Designing a helical minibinder against a Bacteroidota peptidase domain

Our target is a Bacteroidota protein containing a peptidase S24/S26A/S26B/S26C domain. Its site spans a short helical stretch, several strands and the adjoining loops.

Here is the target: MLQLLSERENEMYEPLQQPGATSGFPSPAQDYTQKRLHISQLLITDPTNTHYFRARGEELNKFHIRDNNILIVDKSIRLYHGATVICHAEGTWMIREVLLHQQDVLLSDKQNNLINLRHTQTRYTLWGVITWTCHNLHK

And here is the starting binder, 75 residues arranged in two helices: NEKLFKKKEKLYRKAEKKKQKKVDKARKKAEKKGKSEESEAKYYKALAKIYKKHRKEAFKLYDKYEKLERKLENQ

In silico complex, binder last:
Amino acid sequence: MLQLLSERENEMYEPLQQPGATSGFPSPAQDYTQKRLHISQLLITDPTNTHYFRARGEELNKFHIRDNNILIVDKSIRLYHGATVICHAEGTWMIREVLLHQQDVLLSDKQNNLINLRHTQTRYTLWGVITWTCHNLHK
Amino acid sequence: NEKLFKKKEKLYRKAEKKKQKKVDKARKKAEKKGKSEESEAKYYKALAKIYKKHRKEAFKLYDKYEKLERKLENQ
Repeated sequence: MLQLLSERENEMYEPLQQPGATSGFPSPAQDYTQKRLHISQLLITDPTNTHYFRARGEELNKFHIRDNNILIVDKSIRLYHGATVICHAEGTWMIREVLLHQQDVLLSDKQNNLINLRHTQTRYTLWGVITWTCHNLHK
Repeated sequence: NEKLFKKKEKLYRKAEKKKQKKVDKARKKAEKKGKSEESEAKYYKALAKIYKKHRKEAFKLYDKYEKLERKLENQ
């Protein structure tokens, strides 16, 4: 499952990026904060459009996303065929592959679910493109 | 038009496999170097470069085949 790092969780991690942030959080939060700090310091050129999700479970193996991976999402990147996107529908965050065919936009879970956005009654919000995935090196 | 779609899909899958091979290689190399801030930073930088190159390639493929599909529709 996907967990958007909420504003409250972001507040916990944002203080560690700024002077004066508390360091009293438990080690799982600590490990995530170190990864986010490295990413933001080294590689993020547009932090206002960059967001982080934590993946839970193994349902996303077809996308090469494992449990506890951090997904770096950029809302400013235009869609392209084969992009992996985070989208939202009916209160649920999900990952889909975008397939662009002529004027149709298709969302695939790379398994049995394929939805054509032109013909669905469910409203999907294509929230952002996953630019890359951070895998833990040493569990 | 179906032949064009199948060719486009085949090229996208080939590019995705190429990207994933580079990601796997980068992970294995970083795992062999042991745990350090420097090793993890190099790994994250390599990942970002690999994904950025793949995204640029995917954009080029999309633009190319979108133009070809549009030309076929106008014939």

Nothing here is measured: every structure and binding effect is a computational prediction. Each variant is compared with the best design so far, which we call the parent sequence.

For the binder carrying Y12L, L47E and Y62T, predicted association is strongly disfavored relative to the parent. Originally, these positions rest on the target's H81, W132 and L100, respectively. The variant has no reliable pose, and with three contacts altered together, we cannot single out a cause.

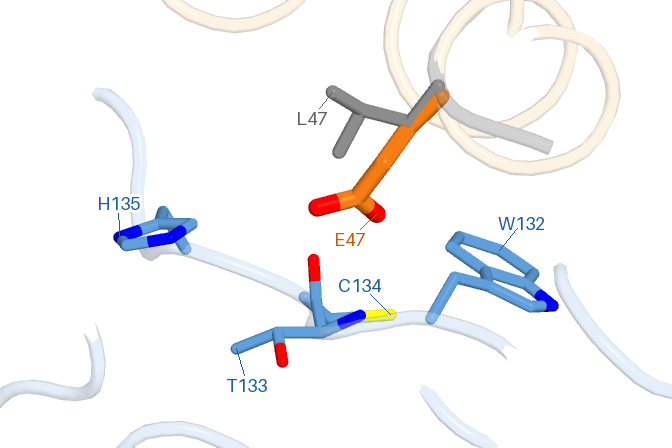
L47E on the parent's pose near target W132 and C134, with the old side chain gray, the new one orange and target residues blue. Each close-up shows one of several predicted models, with close polar atoms joined by dashes; a bond that most other predictions lack is treated as absent in the text.

R27Y with L47E leaves the modelled hold on the target much looser. Binder R27 has no steady partner to lose, whereas L47 lies against target W132. No dependable pose emerges, and suspicion falls on placing a charge beside that ring.

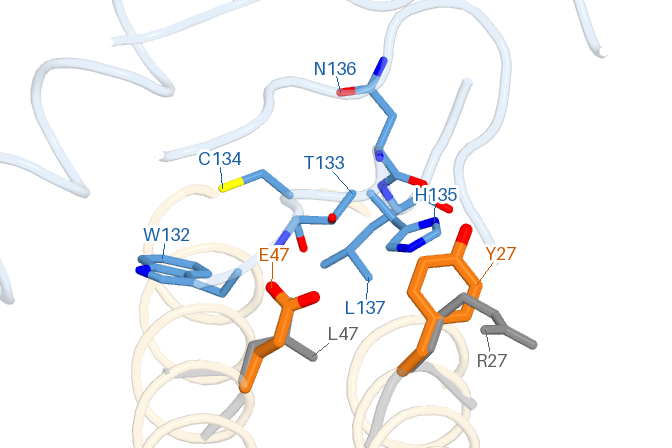
L47E and R27Y on the parent's pose, near target W132, H135 and L137.

Under E37D, E40Y and Y43F, interaction is predicted to be heavily disfavored. In the parent's second helix, E37 makes no lasting contact, E40 grazes target L137, and Y43 leans on it. The variant cannot be placed with confidence, and these modest contacts do not explain why.

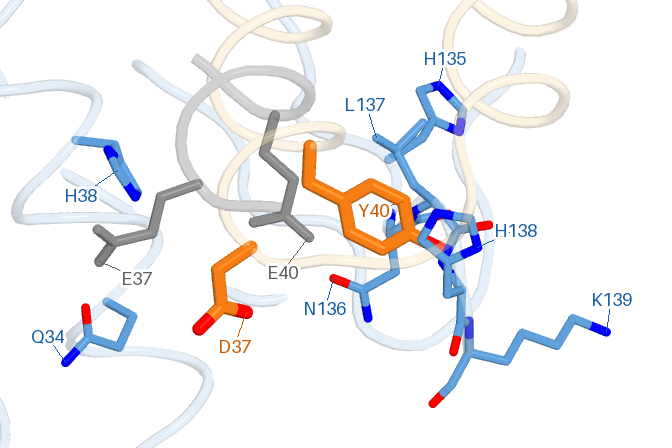
E40Y and E37D on the parent's pose, near target H38, L137 and H138.

With L47F and Y51R applied, binding is presumably much reduced. Both original side chains cover target W132, and Y51 also meets T131. The new pose is uncertain; extra bulk at one position or charge at the other could disturb this patch.

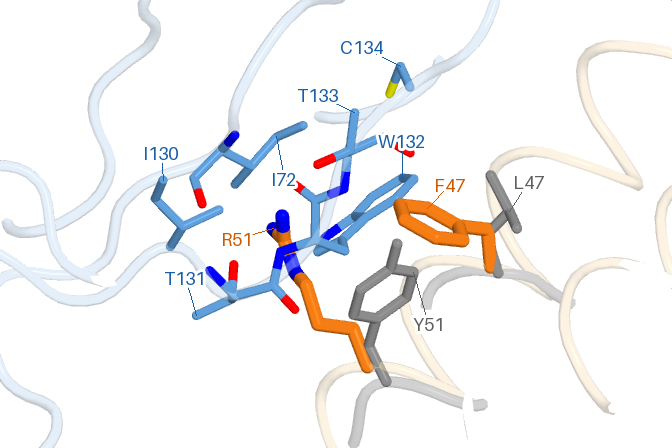
Y51R and L47F on the parent's pose, near target T131, W132 and T133.

Once K8L and A58Q are made, the binder is expected to grip far more loosely. K8 lies against target H81 and hydrogen bonds to the backbone of L100, which a leucine side chain cannot do. Binder A58 sits against target Y80, where glutamine may not fit. Without a trustworthy pose, either explanation remains possible.

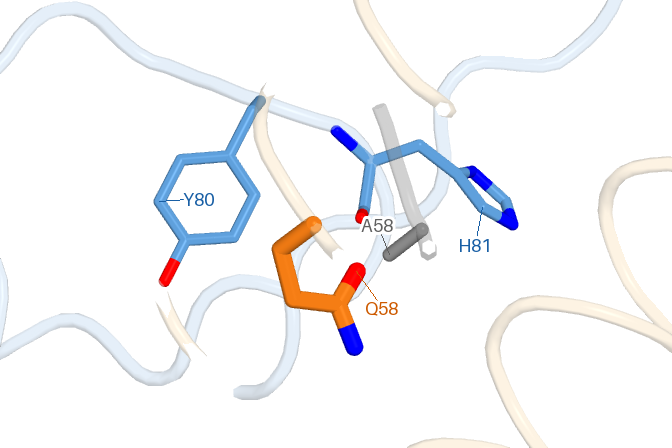
A58Q beside target Y80 and H81.

With L47E alone, computed binding comes out far weaker, again without a settled pose. We can infer that a carboxylate, which is costly to remove from water, is a poor replacement for leucine against target W132. This change could by itself account for both earlier losses that include it.

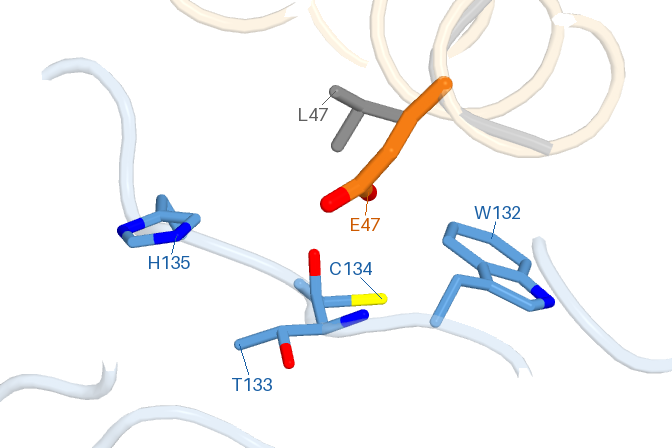
L47E on the parent's pose, near target W132, T133 and C134.

For the binder carrying K8H, R27Y and K35A, predicted association is strongly favored. H8 stays against target H81 but gives up the hydrogen bond to L100. Y27 reaches target H135 and L137, where arginine had no steady contact, while A35 leaves H138 and only brushes L137. Binder Y12 also gains a hydrogen bond to the backbone of target G82. The new aromatic packing is a plausible contributor, though no change is isolated. All three go into the parent sequence.

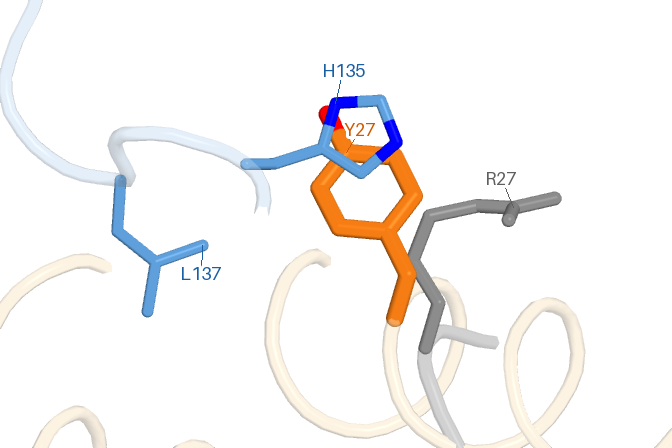
R27Y beside target H135 and L137.

H8N, E40A and Y44W leave the modelled hold much looser, with no convincing pose. In this parent, H8 touches target H81, E40 hydrogen bonds to H138, and Y44 nestles among I39, L42, W132 and C134. Alanine cannot make that bond, and tryptophan may overfill the nonpolar patch.

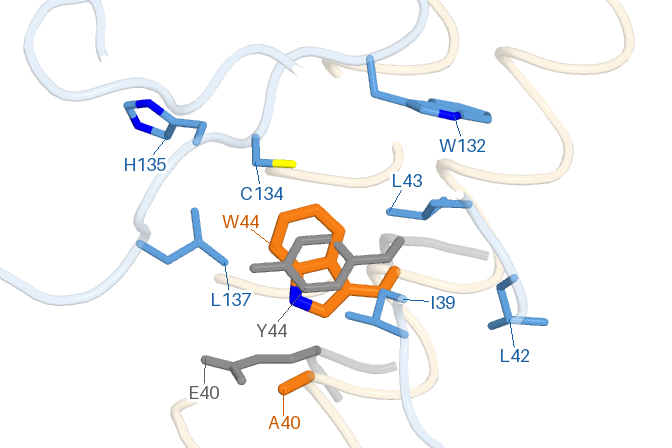
Y44W and E40A near target I39, L42, W132 and L137.

Under Y27F, Y44R and Y65R, predicted interaction is sharply disfavored, and the pose is unresolved. Binder Y27 covers target H135 and L137, while Y65 only skims L100 through Q102. Y44R seems the likeliest problem, since it brings charge to the target's I39, L42 and W132.

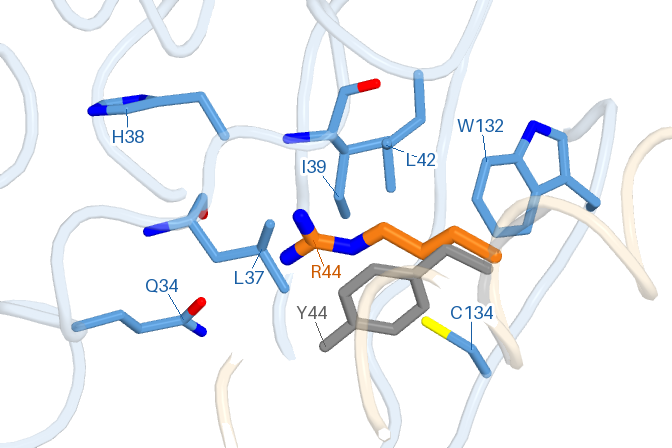
Y44R on the parent's pose, near target I39, L42 and W132.

With E16S, Y27F and E37P applied, binding is presumably maintained. F27 keeps both target partners, H135 and L137, suggesting that the ring matters more than the hydroxyl. S16 loses a salt bridge to target K110 but also escapes the like charge of E97, effects that may cancel. P37 just reaches target H38. We keep the parent.

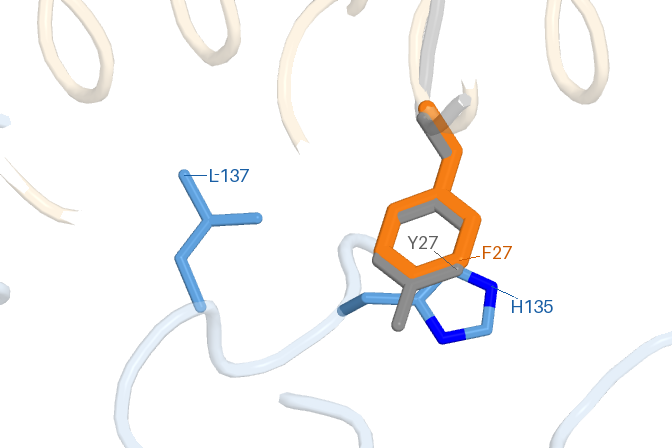
Y27F beside target H135 and L137.

Once L47R is made, the predicted grip is far looser. Leucine here contacts target W132 and C134, while arginine yields no credible pose. Since both signs of charge fare badly, this spot appears to need a nonpolar side chain.

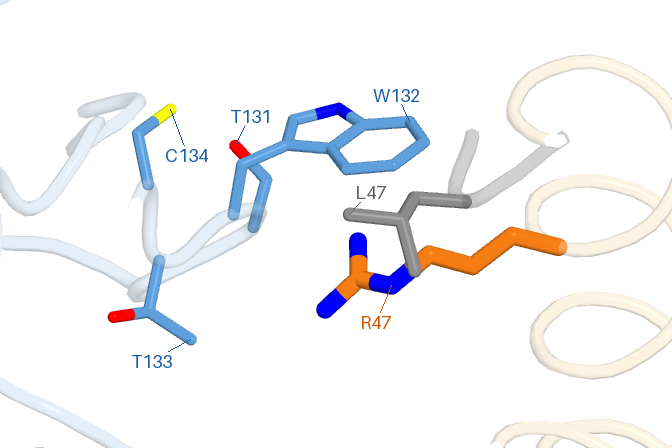
L47R near target W132 and C134.

With H8K and Q20N, computed binding comes out about equal to the parent's. K8 makes only glancing contact with target H81 and L100, and the binder's hydrogen bonds from E2 to target H101 and Y12 to G82 disappear. N20 still meets target H64, which gains a hydrogen bond from binder D24. Losses and gains may balance, and neither change is adopted.

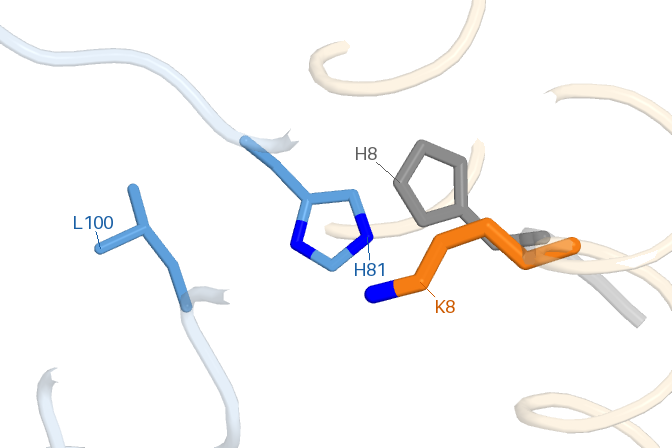
H8K beside target H81 and L100.

For the binder carrying Y43L, predicted association is on par with the parent. The leucine retains target L137 but loses C134 and the hydrogen bond to the backbone of H135. Binder Y27 takes up a bond to that backbone, which may compensate. Tyrosine stays.

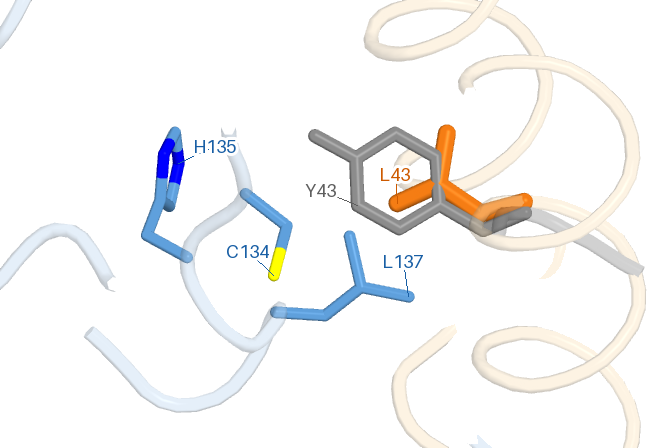
Y43L beside target C134, H135 and L137.

L47F with E69R leaves the modelled hold looser. F47 extends beyond target W132 and C134 to T133 and H135, while R69 touches Q102 just as glutamate does. Broader contact evidently need not mean a better fit. The ring may crowd the strand, but we cannot exclude an effect of the charge reversal.

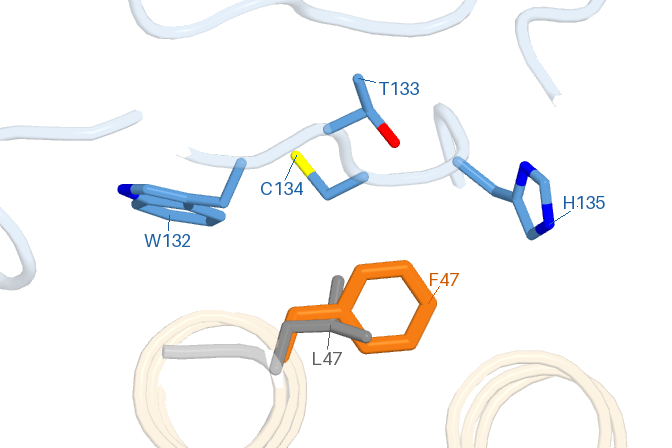
L47F beside target W132, T133, C134 and H135.

Under Q20N and F59M, interaction is predicted to be favored. N20 keeps target H64, and the hydrogen bond from binder D24 to H64 appears again. M59 replaces phenylalanine against target Y80, where a flexible side chain may settle more easily. Q20N's earlier pairing brings no gain, which hints at methionine, but that pairing also changes position 8, so credit remains uncertain. Both changes join the parent.

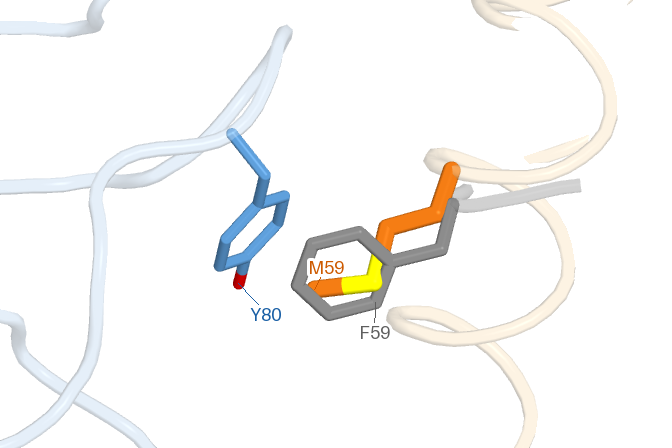
F59M beside target Y80.

With Y44L applied, binding is presumably maintained. Leucine keeps target I39, W132 and C134, losing only the target's L43, while binder E40 gains a salt bridge to target R36. Nonpolar bulk seems sufficient here, even without a ring. The parent is unchanged.

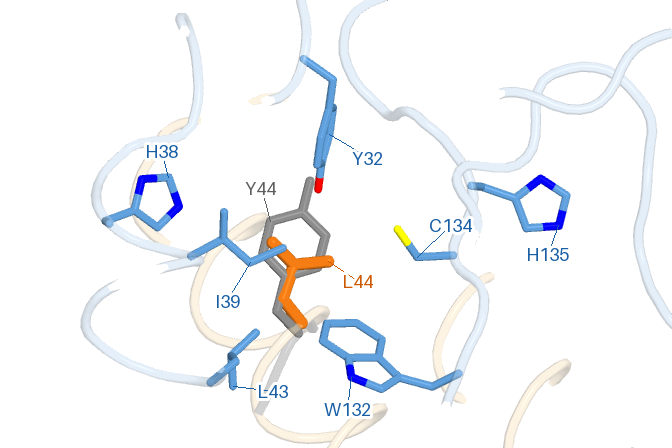
Y44L among target I39, L43, W132 and C134.

Once Y62T is made, the binder is expected to grip more tightly. Tyrosine contacts target H81 and L100 and hydrogen bonds to the backbone of Q102. Threonine instead rests on Y80 and bonds to the backbone of H81. Binder M59 now reaches target R78, and D63 forms a salt bridge with it, so the smaller residue may let the helix seat better along this loop. We carry Y62T forward, a benefit hidden in our first variant, where it accompanies L47E.

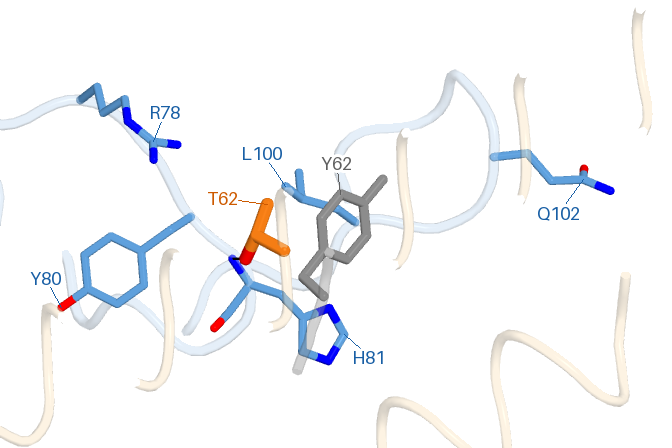
Y62T near target R78, Y80, H81 and Q102.

With N1T, A48V and E69N, computed binding comes out about equal. V48 meets the same target residues as alanine, L43 and W132, so there seems to be room for a little more bulk. Position 1 remains marginal, and N69 largely withdraws from target Q102. None is retained.

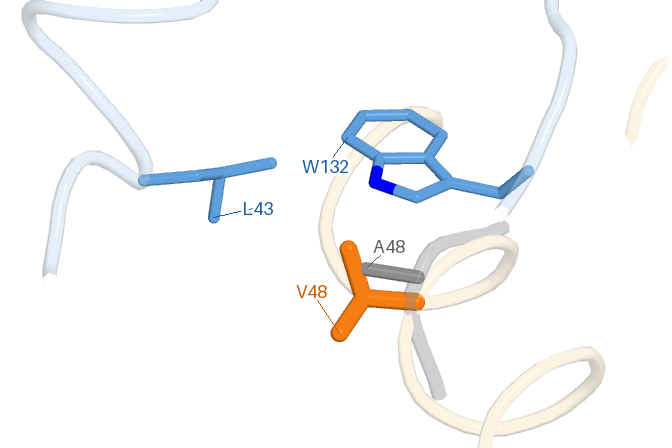
A48V beside target L43 and W132.

For the binder carrying N1S and Y44F, predicted association is on par with the parent. F44 preserves contact with target I39, W132 and C134 and adds R36, suggesting that the hydroxyl is dispensable. S1, like asparagine, scarcely meets the target. The parent stands.

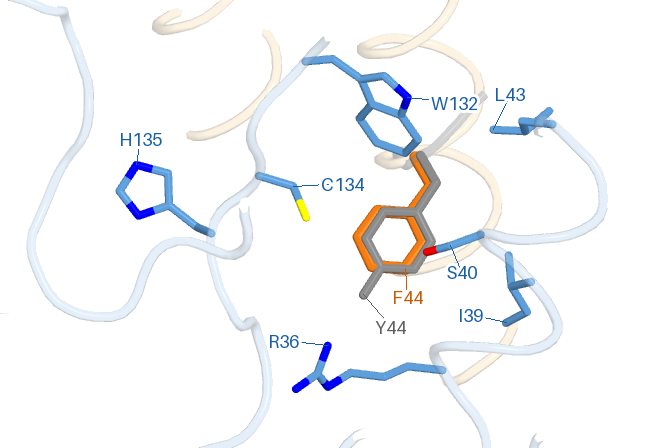
Y44F among target R36, I39, W132 and C134.

The best design overall therefore carries K8H, Q20N, R27Y, K35A, F59M and Y62T. It has a confidently modelled interface and is predicted to bind far better than the start.

Its sequence is: NEKLFKKHEKLYRKAEKKKNKKVDKAYKKAEKKGASEESEAKYYKALAKIYKKHRKEAMKLTDKYEKLERKLENQ

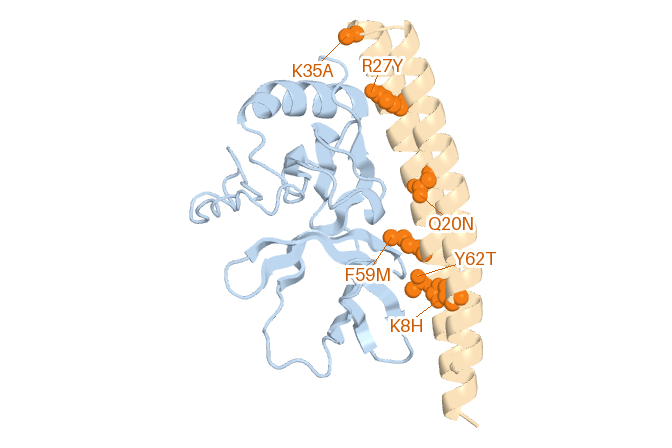
The final complex, with the target pale blue, the binder pale orange and side chains that differ from the start as orange spheres.

So what do the predictions favor against this target? At the center, they favor nonpolar cover for the target's W132 and C134 and nearby I39 and L43. On the binder, that means leucine at 47, tyrosine, phenylalanine or leucine at 44, and alanine or valine at 48. Y51 completes the patch and hydrogen bonds to target T133.

Toward the target's H135 and L137, the preferred designs have an aromatic ring at binder position 27 and tyrosine or leucine at 43, with E40 bonding to target H138. Along the target's R78 to H81 loop, the predictions favor a small hydrogen-bonding threonine at binder position 62, accompanied by A58, M59 and an acidic D63. The first helix adds H8 and Y12 against target H81, and N20 and D24 at target H64, though their individual contributions are unresolved.

Above all, the predictions argue against either charge at binder position 47. More tentatively, because these changes come only in combinations, they discourage phenylalanine at 47, arginine at 44 or 51, tryptophan at 44 and glutamine at 58.